The target is the TdcF protein from Enterococcus.

Target sequence: MAIYTDTKIAQGPFLFISGQTPSQDGATPEDPQEQTTIVLKKIEQLLSANQLSWSSVVKMTVFLTDAAYLAAVRTAFTTILAENKPAMSLVIVAGLVAPEFKVEIDAQATLA

Starting antibody Fv, with heavy (HC) and light (LC) chains each numbered sequentially: VH: QVQLQESGPGLVKPSETLSLTCTVSGFSSRFHFDHWVRQAPGKGLEWLGVIYNNGGITYNTPFTSRLTISVDTSKNQFSLKLSSVTAADTAVYYCARREGRAIDHWGQGTLVTVSS VL: EIVLTQSPDFQSVTPKEKVTITCRASQSVFSRLHWYQQKPDQSPKLLIKHASTLESGIPSRFSGSGSGTDFTLTINSLEAEDAATYYCQQNIGWPETFGQGTKLEIK

Backbone model:
């Protein structure tokens, strides 16, 4: 059930990851689980490029355009993050920068 | 616990390709960085490159034109190929794994001699 | 590339002495500095991770300190088995780098 923790204590230095969109190579899949997987894989690539992994992630903010996508998002998180549970805000927004985007996620990680 | 073992030829002729495989056994973390490090006789440790378990790769700058690191997840193996070798490539080659903050598992090392 | 410079290159030491080895980075590595021990004809072994955290199974006579650019490995009350070469290593940036090593020998 829980893909997040209520609290996570961390110290710097920190890596801040800008919101990642579900667009890949100019295309965005329709399925919200597939969109979330793309977003999380982009974040994972940014983490590894900075010598980090999912265990380094402190906080994530998840932006959804519809509450109906929550189950798909939860499934993608479980598959990609495995046992790692960041602190999390998950919010429903009126829209994202492109109408086909159903999910966008940012992240903060520690280099400590 | 995770165990790593290098395998491959101990003797390679100049100008040929050095090829080594590291076999990983035991319990394995899902997220890890797999490294190749070498040590010329009487010298220090030299980092060669790394592969992240999802396929991301970084090579040390002097080796970018000669070094290939690859992974075979079905066999729990990762490999090193170093082309156009010279006597300067004679070294003990280590495979190593980082599951946490630092390299926490090392293979035994294998001596590769480059000689005619 | 981040250069790690260890000091000294070599030290002949007496058992039960306190031994201090330093590692200086050419730019800040924050706390992403690690220490390894390599005994003759053996693989390196992780001693200390993240500047100061002792790896499981390592004797408490080993300690690490520092952050940024200046780091110290300390052996409080050296034992004969501690004769080895010690390396610092950073993993804040690519490529990862090792210091040149510090060899400790027993008098």
């Amino acid at each position: 059930m829980a893909i997040y923790t209520d609290t996570k204590i961390a110290q710097g230095p920190f890596l801040f990851i800008s919101g990642q969109t579900p667009s890949q190579d100019g295309a965005t899949p329709e399925d919200p689980q597939e969109q979330t997987t793309i977003v999380l894989k982009k974040i994972e690539q940014l983490l590894s490029a900075n010598q980090l992994s999912w265990s380094s992630v402190v906080k994530m903010t998840v932006f959804l355009t519809d509450a109906a996508y929550l189950a798909a998002v939860r499934t993608a998180f479980t598959t990609i993050l495995a046992e790692n549970k960041p602190a999390m805000s998950l919010v429903i927004v009126a829209g994202l920068v492109a109408p086909e985007f159903k999910v966008e996620i940012d992240a903060q990680a520690t280099l400590a | 616990q995770v165990q790593l073992q290098e395998s491959g030829p101990g003797l390679v002729k100049p100008s040929e390709t050095l090829s080594l495989t590291c076999t990983v056994s035991g319990f394995s973390s899902r997220f890890h960085f797999d490294h190749w490090v070498r040590q010329a006789p009487g010298k220090g440790l030299e980092w060669l490159g790394v592969i992240y378990n999802n396929g991301g790769i970084t090579y040390n700058t002097p080796f970018t034109s000669r070094l290939t690191i690859s992974v075979d997840t079905s066999k729990n193996q990762f490999s090193l190929k170093l082309s156009s070798v010279t006597a300067a490539d004679t070294a003990v080659y280590y495979c190593a794994r980082r599951e946490g903050r630092a390299i926490d598992h090392w293979g035994q090392g294998t001596l590769v001699t480059v000689s005619s | 590339e981040i250069v790690l410079t260890q000091s000294p290159d070599f030290q002949s030491v007496t058992p039960k002495e306190k031994v201090t080895i330093t590692c200086r980075a050419s730019q800040s590595v924050f706390s992403r500095l690690h220490w390894y021990q390599q005994k003759p004809d053996q693989s390196p072994k992780l001693l200390i991770k993240h500047a100061s955290t002792l790896e499981s199974g390592i004797p408490s006579r080993f300690s690490g300190s520092g952050s940024g650019t200046d780091f110290t490995l300390t052996i409080n009350s050296l034992e004969a088995e501690d004769a080895a070469t010690y390396y610092c290593q950073q993993n804040i940036g690519w490529p990862e780098t090792f210091g040149q090593g510090t060899k400790l020998e027993i008098k």

All structures and outcomes here are computed rather than measured, and real binding may differ.

We begin with HC N54S, in CDR-H2. With this substitution in place, the binder is predicted to roughly match the parent sequence, meaning the best design so far. The asparagine hydrogen-bonds to target E44, while the shorter serine rests against E44 and bonds to target S48. One polar contact seems to stand in for another, and the parent sequence stays.

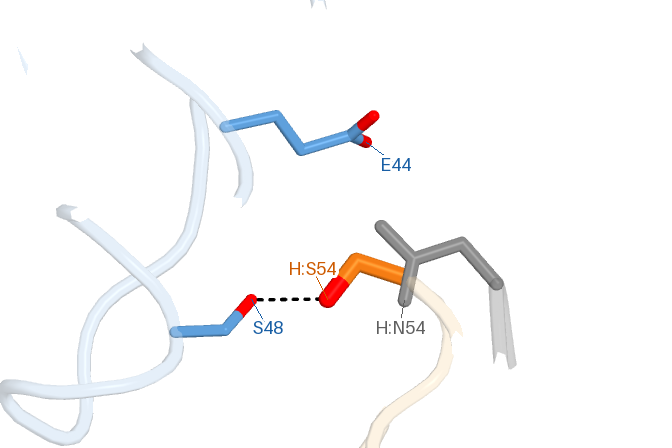
HC N54S beside target E44 and S48, with the old side chain gray, the new one orange and target residues blue. In every panel, a dashed line is a polar contact in that particular model; the text goes by what most predictions agree on, which may be fewer bonds.

The next step pairs HC R30Y with LC G93L. Modeling suggests that they greatly loosen binding. In the parent sequence, HC R30 bonds to the backbone of target T79, and the LC G93 backbone bonds to target Q51. The variant cannot be placed reliably. Tyrosine may lose the first bond or leucine may crowd the second, but we cannot separate their effects.

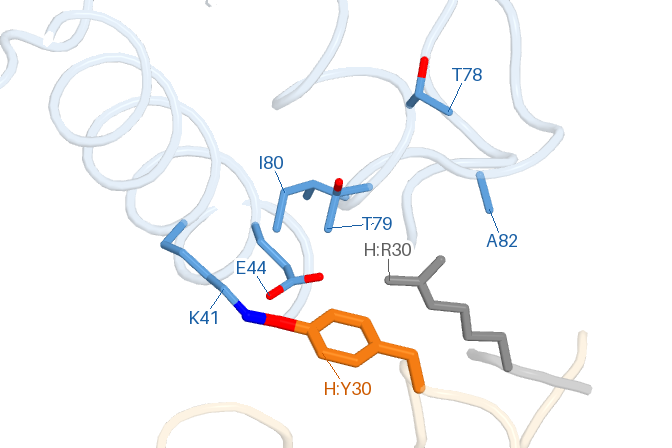
HC R30Y near target T79, I80 and A82.

The LC R32H variant, altered in CDR-L1, is expected to bind far less tightly than the parent sequence. The arginine lies against target L111 and bonds to the backbones of both Q51 and L111. No dependable pose emerges for histidine, which is shorter and mostly uncharged, and probably cannot bridge these two target loops.

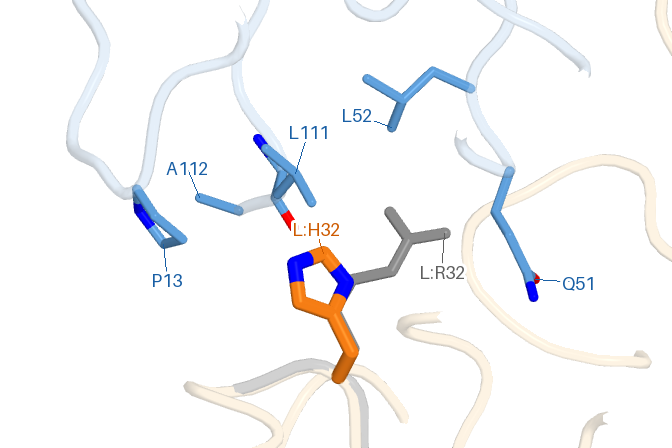
LC R32H laid onto the parent pose, near target Q51, L111 and A112.

With HC N54S and LC R32M in place, the binder is predicted to underperform the parent sequence. Its pose is uncertain, but HC N54S was neutral alone, so suspicion falls on the methionine. It offers a long, flexible side chain, yet cannot donate arginine's hydrogen bonds to the target backbone.

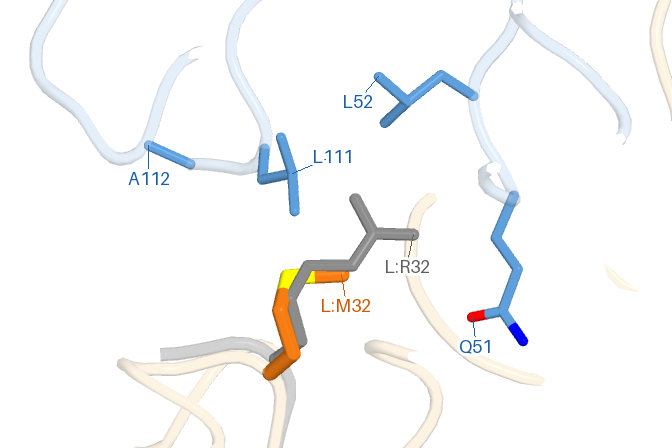
LC R32M with target Q51, L52, L111 and A112.

Now consider HC F31S, in CDR-H1. The modeled complex suggests that it tightens binding. Phenylalanine sits against target W54, L81 and A82, whereas serine only grazes target S53. Elsewhere, LC W94 gains a bond to the backbone of target S48. Hydrophobic contact is not always a net benefit: the ring may have kept the other loops from settling. This variant becomes the parent sequence.

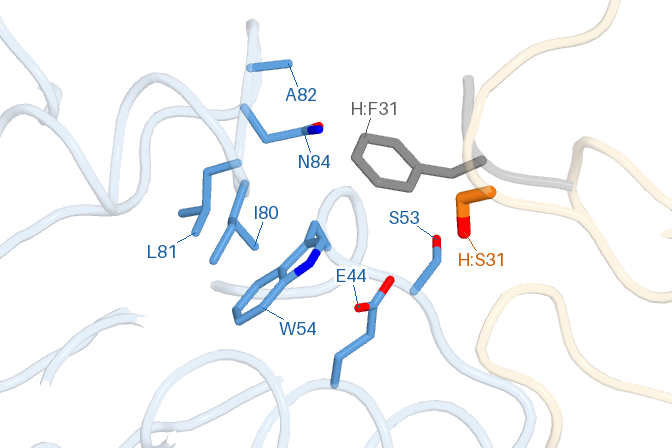
HC F31S among target S53, W54, L81 and A82.

The variant combining HC N54S and HC R101K is expected to bind about as tightly as this new parent sequence. HC N54 now bonds to target Q45 and S48, and serine keeps the Q45 bond while leaning on E44. In CDR-H3, lysine brushes target A112 just as arginine does. Both substitutions largely conserve the chemistry, and neither is adopted at this step.

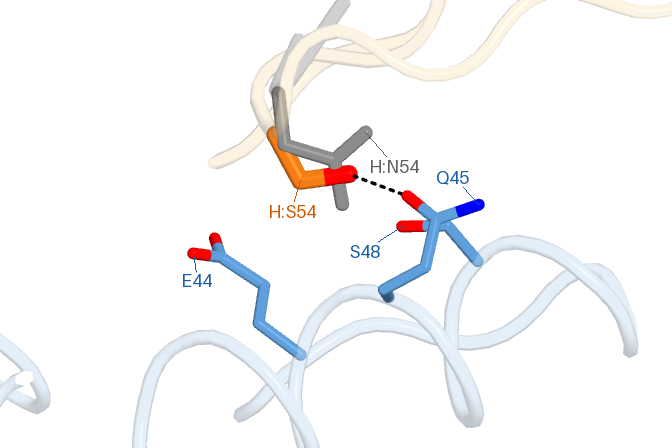
HC N54S with target E44, Q45 and S48.

With HC R101G in place, the binder is predicted to fall far behind the parent sequence. The arginine's faint contact with target A112 does not explain this, and the variant has no trustworthy pose. Since lysine is tolerated, positive charge may matter here, or glycine may make CDR-H3 too flexible.

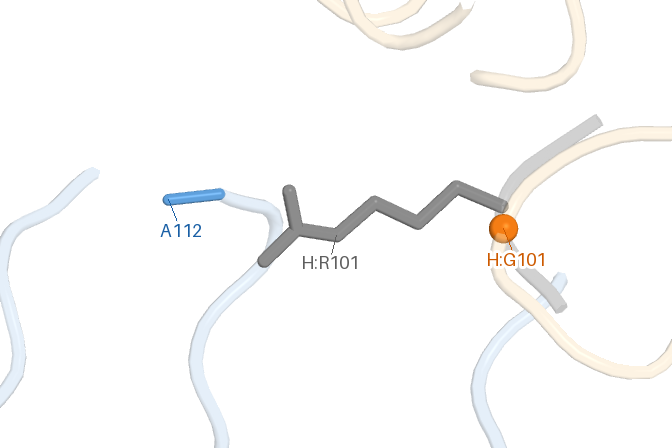
HC R101G beside target A112.

Next come HC F33V and HC Y52E together. Modeling suggests that they sharply weaken binding. In the parent sequence, HC F33 covers target S48, Q51 and L52, and HC Y52 lies on target S48 and A49. Valine offers less surface, and glutamate puts a charge where a ring was packed. Either could be responsible, and the variant's placement is unresolved.

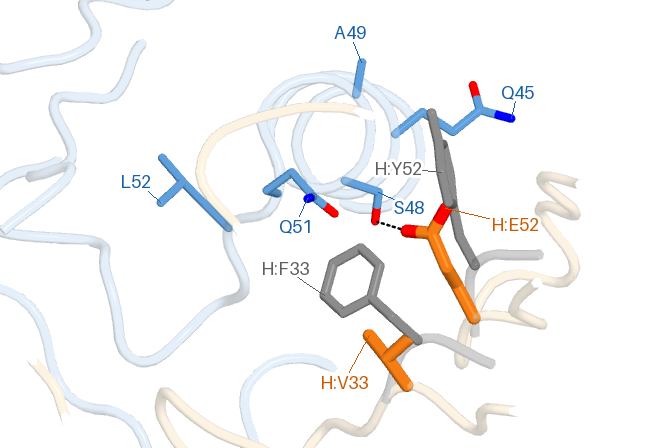
HC Y52E and HC F33V near target S48, A49, Q51 and L52.

The HC R98G variant is expected to bind much less tightly than the parent sequence. This CDR-H3 arginine hydrogen-bonds to both the backbone and the side chain of target Q51. The model finds no convincing arrangement with glycine, plausibly because nothing replaces that grip.

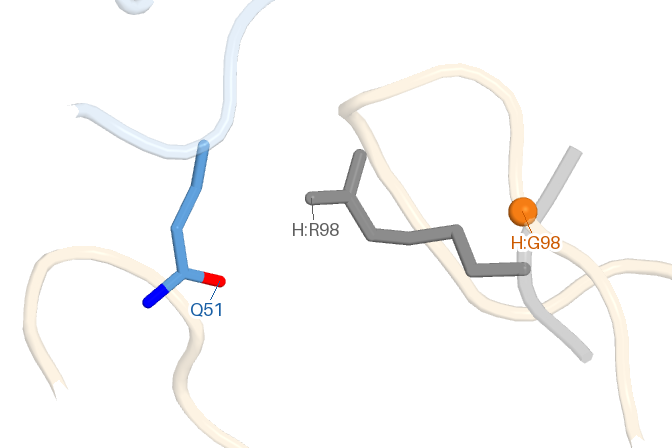
HC R98G beside target Q51.

With HC N54S, HC R101K and LC E96T in place, the binder is predicted to outbind the parent sequence. HC S54 keeps asparagine's bonds to target Q45 and S48 and also rests on E44. HC K101 turns a glancing contact into a bond with the backbone of target A112. In CDR-L3, threonine gives up glutamate's bond to target Q51 and hardly reaches it.

The two HC substitutions were neutral on this same parent sequence, so LC E96T makes the difference, at least in their company. Perhaps burying the glutamate's charge costs more than its hydrogen bond repays. All three are carried forward.

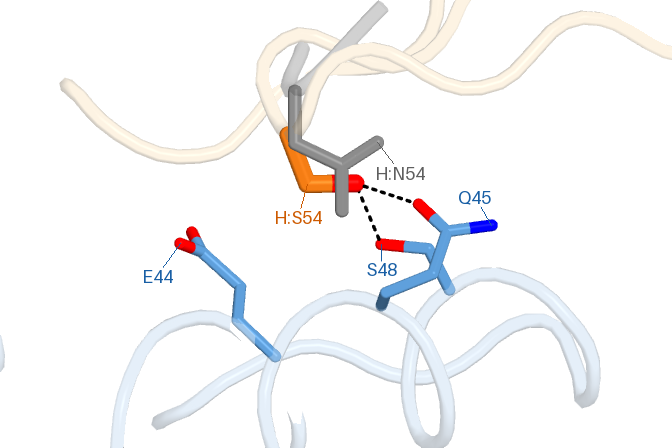
HC N54S in the triple variant, with target E44, Q45 and S48.

The modeled complex for HC S54Y suggests far looser binding than with the parent sequence. Tyrosine lies against target K41 and E44 and bonds to E44, as HC N53 now does too. However, serine's bonds to target Q45 and S48 disappear, along with the bond from HC K101 to target A112. The large ring probably shifts the binder, at a cost that its new contacts do not cover.

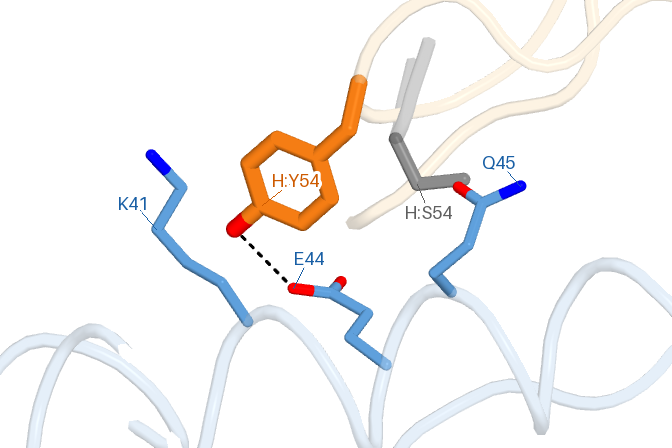
HC S54Y near target K41, E44 and Q45, with the parent binder laid onto the new pose.

The variant carrying HC N53S and HC I57T is expected to bind more tightly than the parent sequence. HC N53 only skims target E44, and HC I57 and both replacements have no lasting contact with the target. Direct contacts therefore do not explain the gain. Small polar residues may favor a suitable CDR-H2 shape, though neither substitution can be credited alone. Both enter the parent sequence.

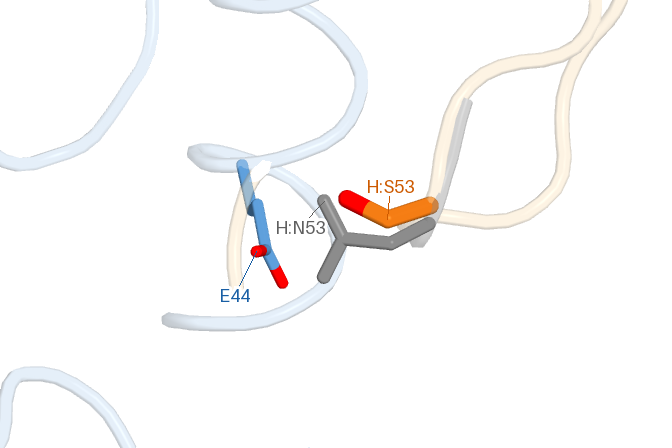
HC N53S beside target E44.

With LC N91G in place, the binder is predicted to trail the parent sequence. Both residues make only marginal contact with target Q51, so the effect looks indirect. HC R30 gains contact with target A82, and the HC S54 backbone bonds to target Q45. Against that, HC Y52 leaves target Q45, and both HC K101 and LC H50 lose their hold on target A112. A more flexible CDR-L3 may let the binder tilt.

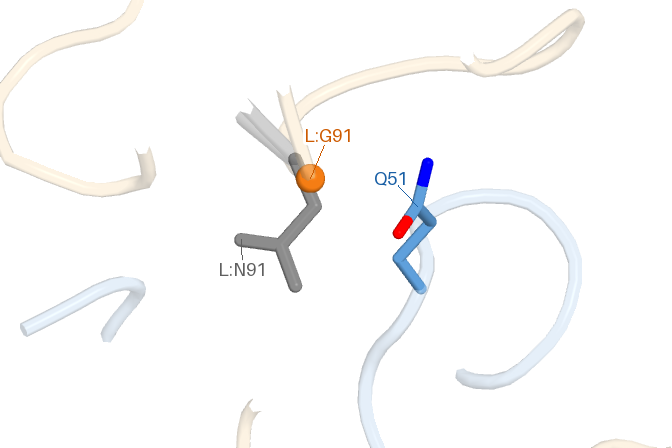
LC N91G beside target Q51.

At the same position, the modeled complex suggests that LC N91E greatly loosens binding. Glutamate presses more closely on target Q51, but HC R98 loses its bond to that side chain, and the HC K101 and LC H50 contacts with target A112 go again. An acid may disturb the bonding around Q51, which would fit the benefit of removing LC E96.

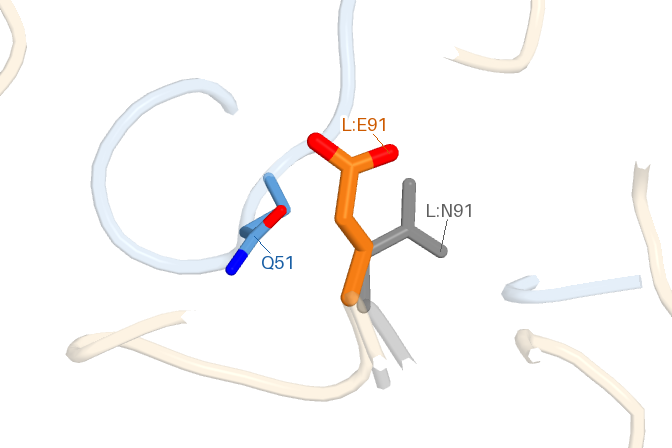
LC N91E beside target Q51.

The HC Y52F variant is expected to bind about as tightly as the parent sequence. Phenylalanine still covers target S48 and A49, though no longer Q45, and HC S54 now bonds to target Q45 through its backbone instead of its side chain. The hydroxyl thus seems dispensable while the ring remains. The parent sequence keeps its tyrosine.

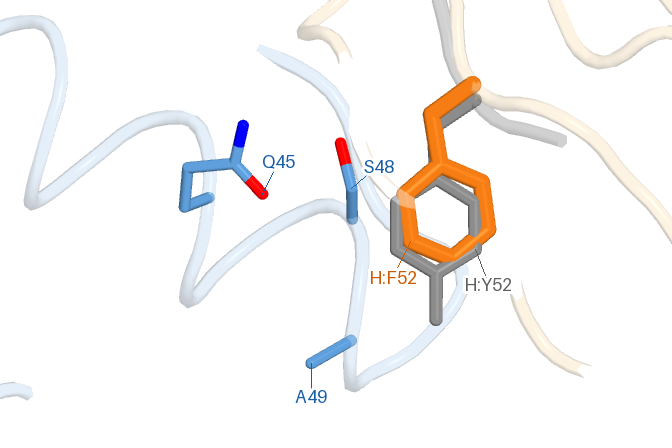
HC Y52F with target Q45, S48 and A49.

With HC R30N and HC R98I in place, the binder is predicted to perform far below the parent sequence. Asparagine loses the bond to the target T79 backbone and merely brushes A82, while isoleucine loses hold of target Q51. The HC Y52 contact with target A49 and the HC S54 bond to target Q45 also vanish. Given HC R98G, losing that arginine could be enough, so the cost of HC R30N is unknown.

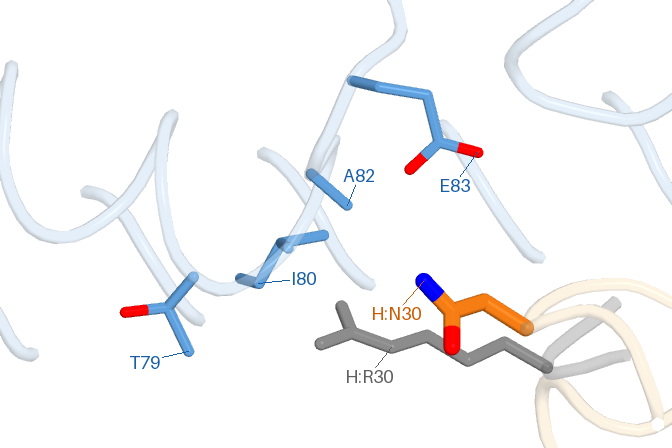
HC R30N near target T79, I80, A82 and E83.

Another step combines HC F33I, HC S54V and LC G93Y. Modeling suggests that together they weaken binding severely. With no reliable pose, we can only reason from the parent sequence. Isoleucine removes a ring from target S48 and Q51, valine lacks the hydroxyl that bonds to target Q45 and S48, and tyrosine adds bulk where the LC backbone meets target Q51. Any of these could contribute.

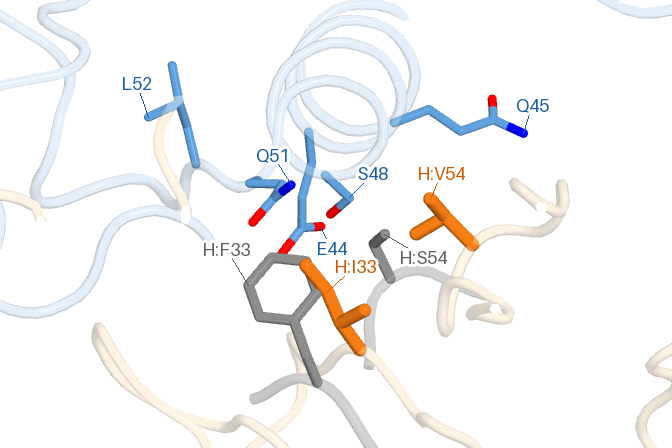
HC S54V and HC F33I near target E44, Q45, S48 and Q51.

HC R98G now returns on the current parent sequence, and the variant is again expected to bind far less tightly. This time there is a pose to inspect: the arginine's bonds to target Q51 are gone, and glycine makes no stable contact. The gains elsewhere apparently cannot make up for this anchor.

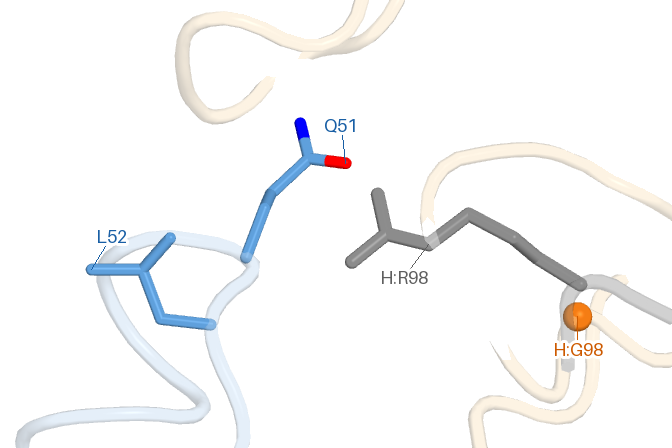
HC R98G with target Q51 and L52.

The best design carries HC F31S, N53S, N54S, I57T and R101K together with LC E96T, and is predicted to bind far better than the starting Fv.

Its sequence: VH: QVQLQESGPGLVKPSETLSLTCTVSGFSSRSHFDHWVRQAPGKGLEWLGVIYSSGGTTYNTPFTSRLTISVDTSKNQFSLKLSSVTAADTAVYYCARREGKAIDHWGQGTLVTVSS VL: EIVLTQSPDFQSVTPKEKVTITCRASQSVFSRLHWYQQKPDQSPKLLIKHASTLESGIPSRFSGSGSGTDFTLTINSLEAEDAATYYCQQNIGWPTTFGQGTKLEIK

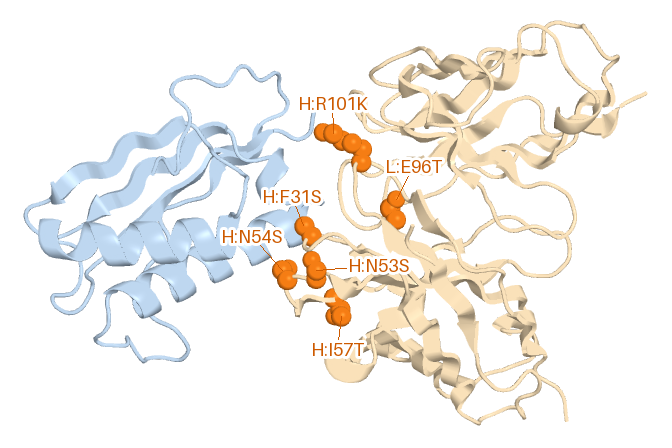
The whole final complex, with the target pale blue, the binder pale orange and the side chains that differ from the start as orange spheres.

The predictions favor a binder that surrounds target Q51 and bonds to the exposed backbone nearby. Arginines at HC 98 and LC 32 are the best-supported anchors, joined in the model by the LC G93 backbone and the rings of HC F33 and LC W94. Near Q51, neutral polar residues are preferred to glutamate: asparagine at LC 91 and threonine at LC 96.

Along the target helix bearing E44, Q45, S48 and A49, the predictions favor tyrosine or phenylalanine at HC 52 and a small hydrogen-bonding residue at HC 54, with HC S53 and T57 helpful as a pair. At the target's C-terminal end, LC I92 and H50 lie against L111 and A112, and HC 101 suits lysine or arginine. HC R30 bonds to the target T79 backbone, though its value is never tested alone.

The choices to avoid, on these predictions, are a bulky ring at HC 31 or 54, an acid beside target Q51, glycine at HC 101 or LC 91, and the loss of either anchoring arginine.